User: What surface does this 74-residue minibinder cover on its target, a DUF7716 domain-containing protein from Burkholderiales?

Target: MNSLTVNSYYKIDDLIEIVKNKEDRDSIYMVYVPDGTDDLSVGMQVYVGDVPDFDEDDNEVFPDFVGNNGLEVGYRRDQFQDVIDLAYRQKPTVSIDEVVECLNHYAEYDDFLDLS

Starting binder: MEEVIRRSERVLKQPVFSREEVEQLIRELQAIAAQDISEYDQKLIAYHVYNMKLLLKYDGALTEKQIRRVRRAQ

A model of the two together, with the target as the first chain:
């Protein structure tokens, strides 16, 4: 079942649950965060939006809503899925707080956090 | 189409990539997108084209936070 609606805000907690349950797999999306976000926090709102493009001058072109609403790319779909899937594989009882930590670690280091 | 998507997925998982291979993948993906394909397949192709171009732009060397910093400086 696909419960993810593209072009919508989600509380990060709810989005993690959707991805954990593989209810996003029929959607193609990017995860956007508010401009200037350093680290995600539990309860934070993120935007699930369409994929950016490039113009002929090699400049990124973001969806209009993203540009108009103070959003920037946080994670691409496969990174977001892989981090979450690996967190639950490492520790089936992992908390939302710990999953958020894994996401922040990945964004900083391009590496998966060892939860053991 | 499935083979080209698998090649793109493999490239995204590798720590090193060939610029020539990535450029060829972009051409193949764009050729598929020019055909009469489903909306889902258009979006999937667009996703992979974007990721291939992003590899070329940042040479696959930057973390997500580093890319954000580069974007913010522009």
């Amino acid at each position: 079942m696909n419960s993810l609606t593209v072009n919508s805000y989600y509380k990060i907690d709810d989005l993690i649950e959707i991805v954990k349950n593989k209810e996003d797999r029929d959607s193609i999306y990017m995860v956007y965060v508010p401009d200037g976000t350093d680290d995600l926090s539990v309860g934070m709102q993120v935007y699930v939006g369409d994929v950016p493009d490039f113009d002929e001058d090699d400049n990124e072109v973001f969806p209009d809503f993203v540009g108009n609403n103070g959003l920037e790319v946080g994670y691409r779909r496969d990174q977001f899925q892989d981090v979450i899937d690996l967190a639950y594989r490492q520790k089936p009882t992992v908390s939302i707080d710990e999953v958020v930590e894994c996401l922040n670690h990945y964004a900083e280091y391009d590496d998966f956090l060892d939860l053991s | 189409m499935e083979e080209v998507i698998r090649r793109s997925e493999r490239v995204l998982k590798q720590p090193v990539f060939s610029r020539e291979e990535v450029e060829q993948l972009i051409r193949e993906l764009q050729a598929i997108a020019a055909q009469d394909i489903s909306e889902y397949d258009q979006k999937l192709i667009a996703y992979h084209v974007y990721n291939m171009k992003l590899l070329l732009k940042y040479d696959g060397a930057l973390t997500e936070k580093q890319i954000r910093r580069v974007r913010r400086a522009q």

Model: It covers a largely acidic surface with hydrophobic patches. Binder helix 3 lies across target I28, M30, V51 and F54, while helix 4 brings lysine and arginine side chains to target D38, D39, E60, E72 and E108. All structures and binding outcomes here are computed predictions, and none comes from an assay.

User: What happens with the binder mutations L55M and E64M together?

Model: L55, in helix 3, has no steady target contact, while E64, in helix 4, hydrogen-bonds to target Q79 and A107. The pair is predicted to improve binding and becomes the current lead. M55 also makes no lasting contact, but M64 settles against target V73, G74 and Y75. Trading an acid for a hydrophobic chain plausibly suits this surface, though neither mutation is tested alone.

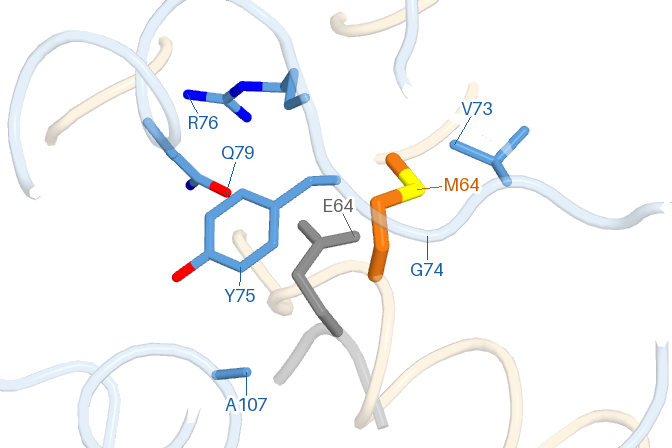
E64M among target V73, G74, Y75, Q79 and A107, with the old side chain gray, the new one orange and target residues blue. The close-ups each come from a single predicted structure, whose polar contacts are dashed; only those that persist from model to model count as bonds in the text.

User: What about H48Y in helix 3?

Model: H48 has no regular partner on the target. Predicted binding is essentially unchanged, so the current lead stays. Tyrosine finds no partner either, which probably explains the indifference.

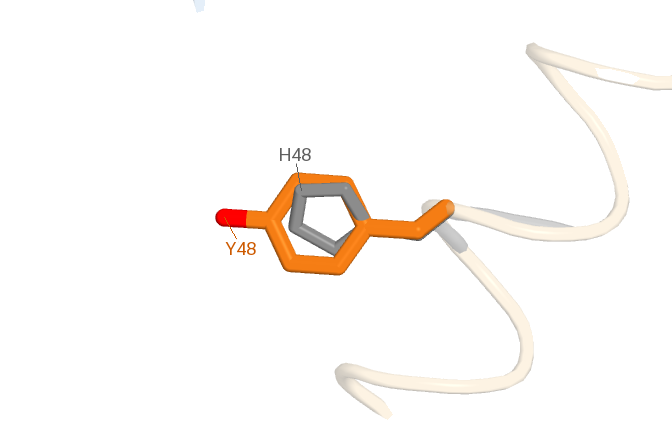
H48Y, with no target residue close enough to be drawn.

User: And Q66R in helix 4?

Model: Q66 only grazes target A107, E108 and D110. The variant is expected to leave affinity about the same and is not kept. Arginine merely brushes target A107 and E108, forming no salt bridge despite the nearby acids.

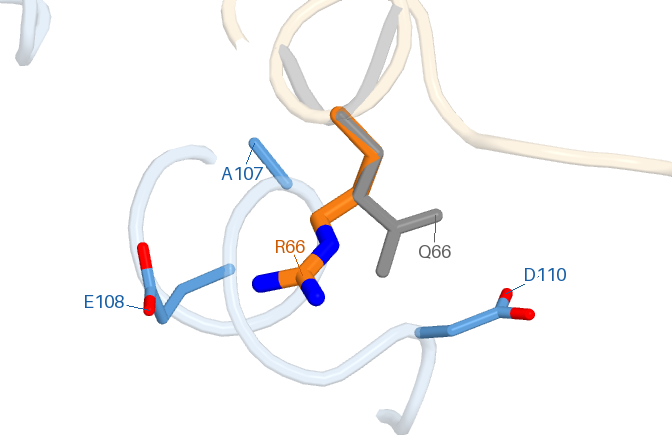
Q66R beside target A107, E108 and D110.

User: How does Y47I fare?

Model: Y47, in helix 3, rests against target I28, M30, V51, R76 and R77, and hydrogen-bonds to R77 and D78. The complex is predicted to be about as stable as before, and tyrosine stays. Isoleucine gives up the hydrogen bonds but still meets target I28, M30, V51 and R77, so nonpolar contact seems sufficient in this background.

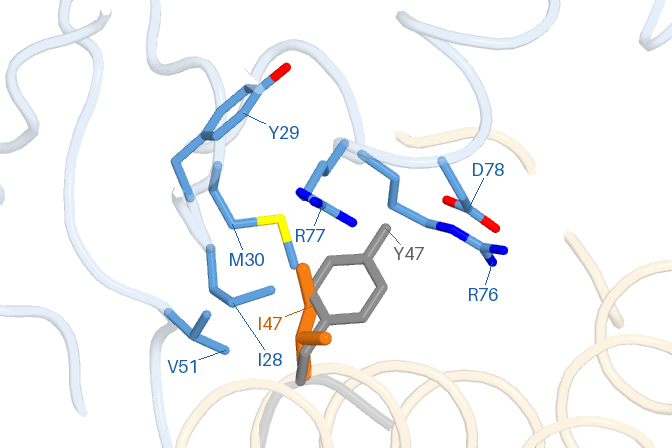
Y47I amid target I28, M30, V51, R76, R77 and D78.

User: What does Y50E do?

Model: Y50, in helix 3, touches target M30 and the stretch from V51 to F54, and hydrogen-bonds to target E60. The mutation is predicted to impair binding severely and is dropped. No reliable bound arrangement emerges, so its contacts are unknown. Removing a broad ring and placing an acid near target E60 are both likely costs.

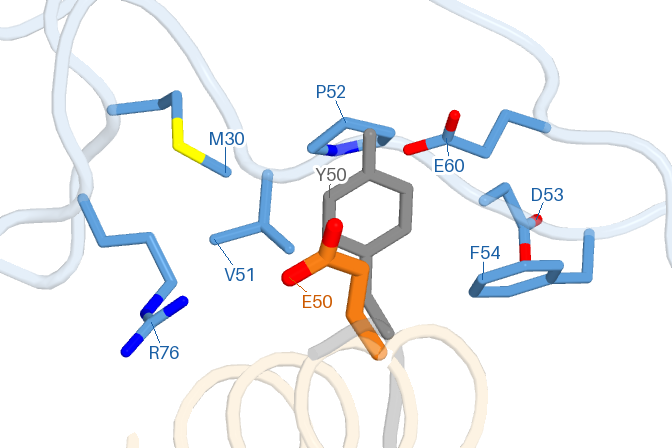
Y50E with target M30, V51, P52, D53, F54 and E60.

User: And Y50R at the same position?

Model: This replaces the same ring between target M30, F54 and E60. It is expected to reduce affinity sharply, so Y50 remains. Arginine still reaches target M30, V51, P52 and F54 and forms a salt bridge with E60, but binder L54 loses target F54 and binder M64 loses target Y75. With both charges disfavored, the site appears to prefer a neutral aromatic ring.

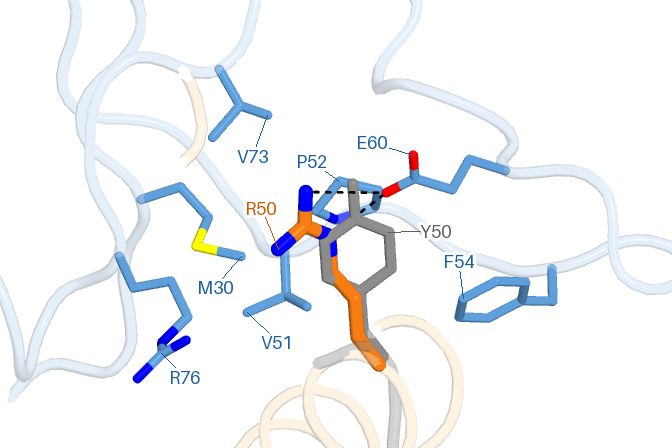
Y50R with target M30, V51, P52, F54 and E60.

User: What comes of V70I in helix 4?

Model: V70 makes no sustained contact with the target. No real shift in affinity is predicted, and valine is retained. Isoleucine also stays out of the interface, where its extra carbon presumably has nothing to offer.

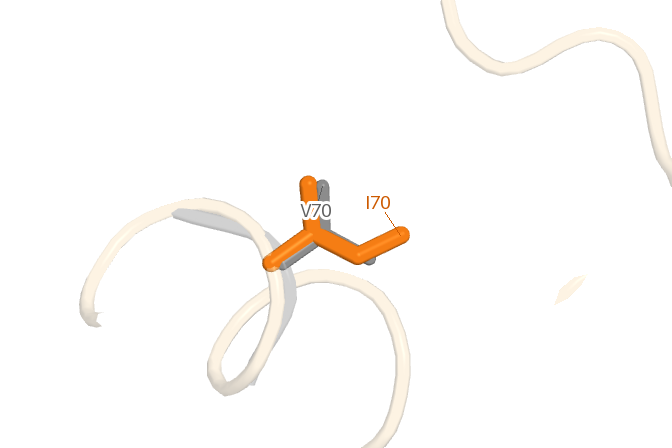
V70I, with no target residue within drawing range.

User: What about E9R in helix 1?

Model: E9 has no steady target partner. This mutation is expected to enhance affinity, and it joins L55M and E64M in the current lead. R9 has no partner either, but target R76 gains hydrogen bonds from binder N51 and the L62 backbone, plus contact with M64. Binder K13 loses a salt bridge to target D82, and binder Y47 loses contact with target R76 and a hydrogen bond to D78. A more positive binder may suit the acidic target, although no direct contact explains the gain.

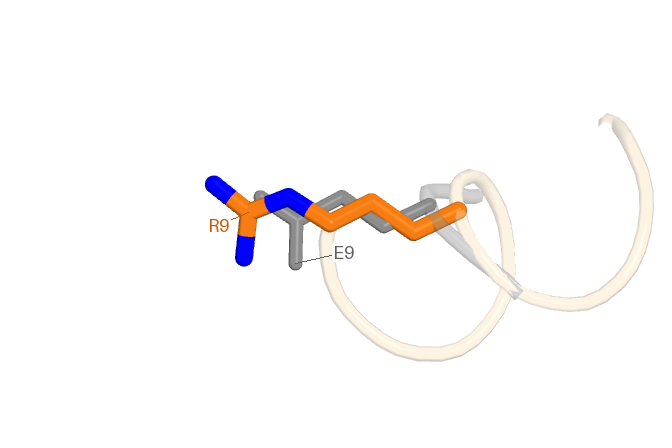
E9R, with no target residue near enough to show.

User: How does I67L in helix 4 compare?

Model: I67 lightly touches target R76. The swap is predicted to destabilize the complex and is discarded. Leucine makes no steady contact, the hydrogen bond from binder N51 to target R76 disappears, and binder Y47 shifts its contacts. Isoleucine's branching may help hold the neighboring interface in place.

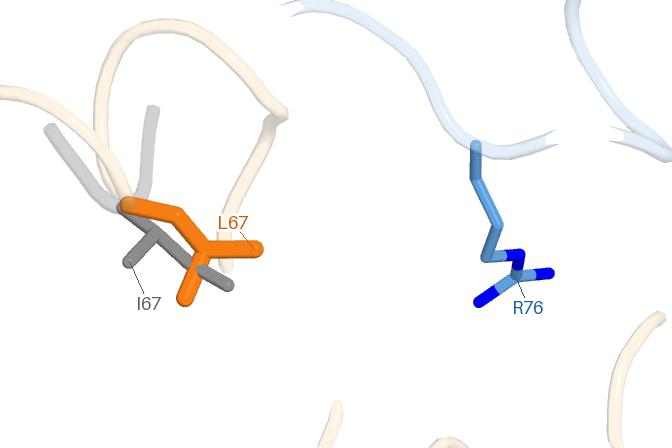
I67L near target R76.

User: What happens with K65F?

Model: K65, in helix 4, lies against target A107 and forms salt bridges with target D38, D39 and E108. Phenylalanine is predicted to impair binding greatly, so lysine stays. The ring touches target D38, A107 and E108 without pairing any charge, and binder Q66 and R72 lose hydrogen bonds to the target backbone at E108 and T37, respectively. A rigid, bulky ring may fit poorly here.

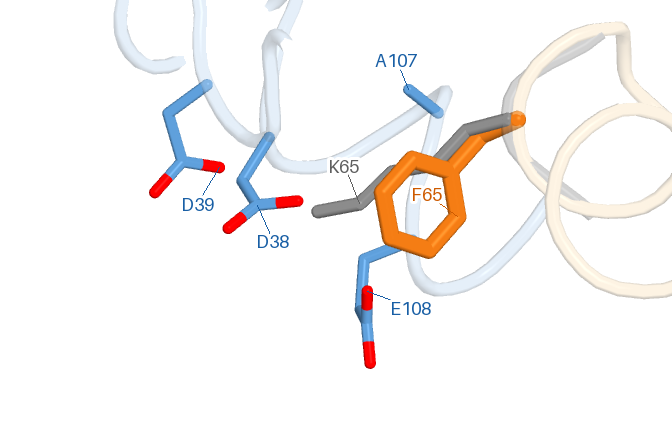
K65F among target D38, D39, A107 and E108.

User: And K53E in helix 3?

Model: K53 leans on target F54. The variant is predicted to destabilize the complex strongly and is set aside. Glutamate still touches F54, so the local contact does not explain the loss. Repulsion from target acids such as D53 and D58 is a reasonable guess.

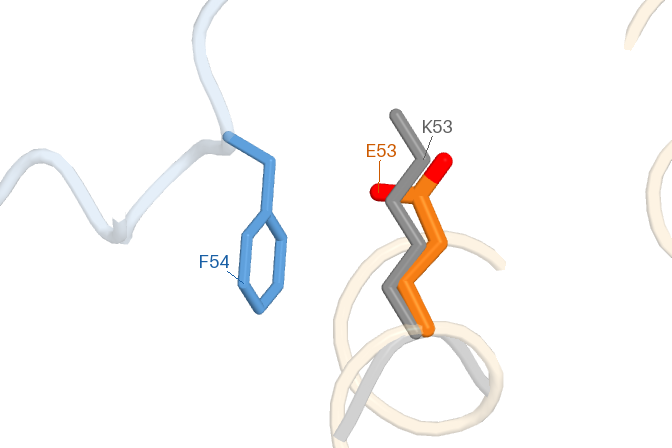
K53E beside target F54.

User: What do L62I and R72Y do together?

Model: L62, in the loop before helix 4, makes a backbone hydrogen bond to target R76. Binder R72, in helix 4, pairs with target E72 and bonds to the backbone of target T37. Together the mutations are expected to reduce affinity steeply, and neither is kept. I62 adds contacts with target Q79 and D110, whereas Y72 holds nothing steadily. Losing the arginine's interactions is the likelier cause, but the two effects are not separated.

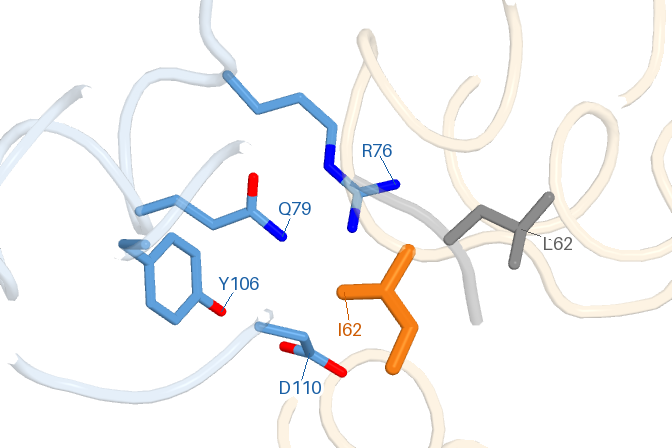
L62I with target R76, Q79, Y106 and D110.

User: How about K43Y in helix 3?

Model: K43 sits against target I28. Predicted affinity holds roughly level, leaving the current lead in place. Tyrosine meets the same residue, suggesting that either a ring or lysine's carbon chain can cover it.

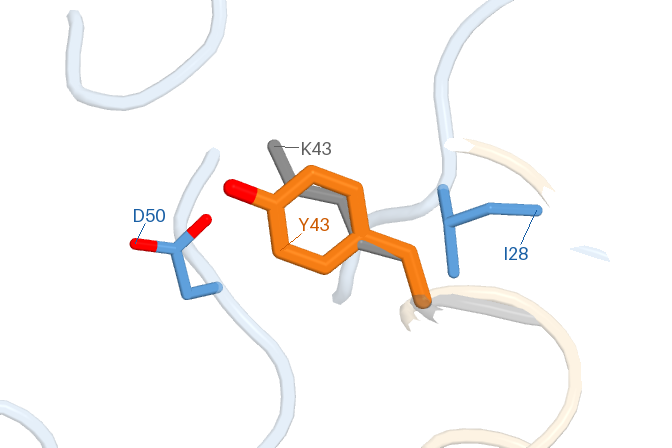
K43Y near target I28 and D50.

User: What does K65L do?

Model: It replaces the lysine that bridges target D38, D39 and E108. Binding is predicted to stay much the same, and the mutation is not adopted. Leucine touches target D38 and A107, while binder R72 picks up a salt bridge to D38. That bridge also appears with K65F, but leucine preserves the two hydrogen bonds lost there. Shape therefore seems to matter more than charge at this position.

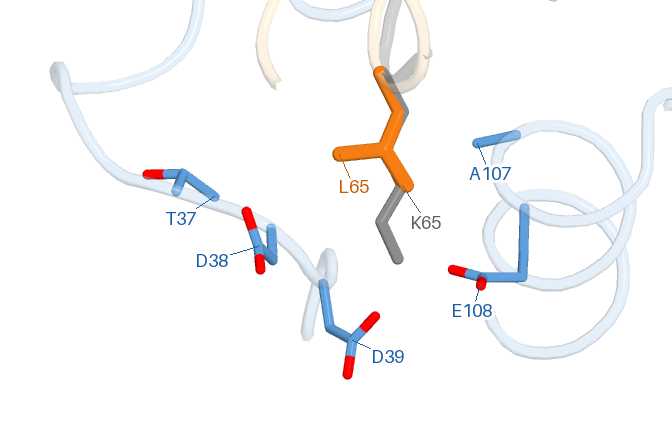
K65L among target T37, D38, D39, A107 and E108.

User: What about L62H with R68K?

Model: L62 bonds through its backbone to target R76, and R68, in helix 4, engages target E72 and the backbone of V73. This variant is predicted to impair binding and is left behind. H62 adds hydrogen bonds to target Q79 and D110. K68 keeps the salt bridge but loses the V73 bond, and binder R72 lets go of target T37. Lysine may be unable to match arginine's forked hydrogen-bonding tip, though either mutation could be responsible.

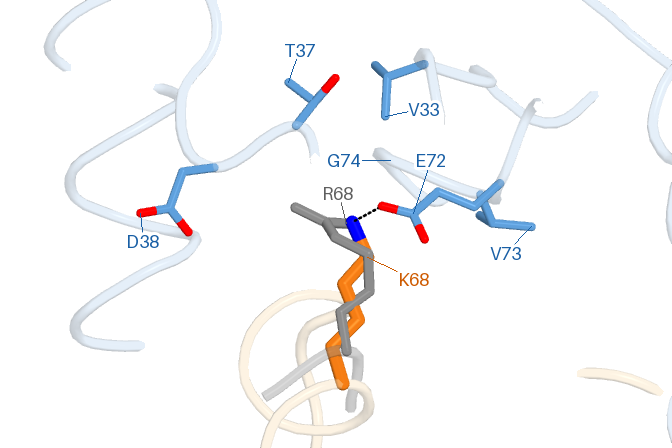
R68K with target T37, D38, E72, V73 and G74.

User: And A61P with R71K?

Model: A61, in the loop, skims target D110, while R71, in helix 4, forms a salt bridge with target E60. The predicted stability of the complex hardly moves, so neither is carried forward. Proline and lysine reproduce those contacts, suggesting that either basic residue can serve target E60.

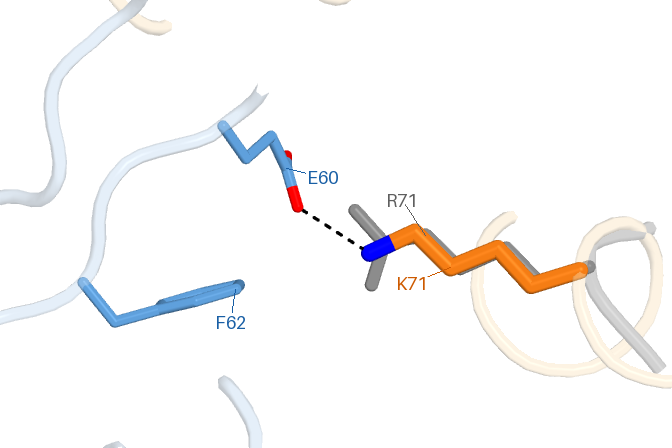
R71K beside target E60 and F62.

User: How does Y47I fare now that the current lead carries E9R?

Model: Here Y47 contacts target I28, M30, V51, R77 and D78, bonding to the backbone of the latter two. The mutation is expected to reduce affinity, and tyrosine is retained. Isoleucine touches the same residues as in the earlier Y47I variant, but this time binder M64 loses target G74 and Y75. That knock-on change may explain why a mutation neutral in one background is costly in another.

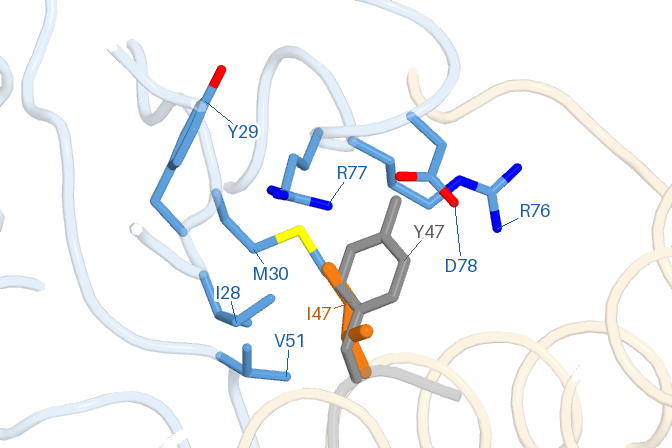
Y47I in the E9R background, with target I28, M30, V51, R77 and D78.

User: Which design comes out best overall?

Model: The one carrying E9R, L55M and E64M, which together are predicted to improve binding greatly over the start, with a confidently modelled interface.

Final binder: MEEVIRRSRRVLKQPVFSREEVEQLIRELQAIAAQDISEYDQKLIAYHVYNMKLMLKYDGALTMKQIRRVRRAQ

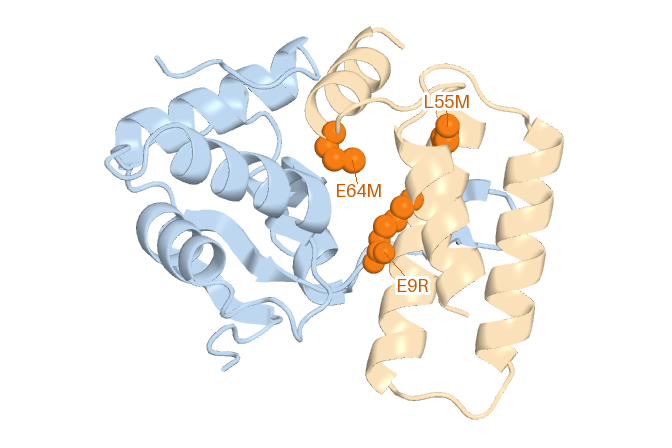
The whole final complex, with the target pale blue, the binder pale orange and side chains that differ from the start as orange spheres.

User: What does this target want from a binder?

Model: On helix 3, the predictions favor tyrosines that combine nonpolar contact with hydrogen bonds: Y50 against target M30, V51, F54 and E60, and, less strictly, Y47 by target I28 and R77. On helix 4, they favor a hydrophobic M64, tested only alongside M55, against target V73 to Y75, and isoleucine over leucine at 67. They also favor basic residues facing target E60 and E72. Arginine appears preferable at binder 68 and 72 and lysine acceptable at 71, though that evidence comes from paired mutations. Away from the interface, they prefer arginine to glutamate at binder 9.

The predictions argue against a charged residue at binder 50, an acid at 53 and phenylalanine at 65, where lysine or leucine serves. Overall, they favor a binder that covers the hydrophobic patches snugly and complements the surrounding acids while preserving its hydrogen bonds to the target backbone.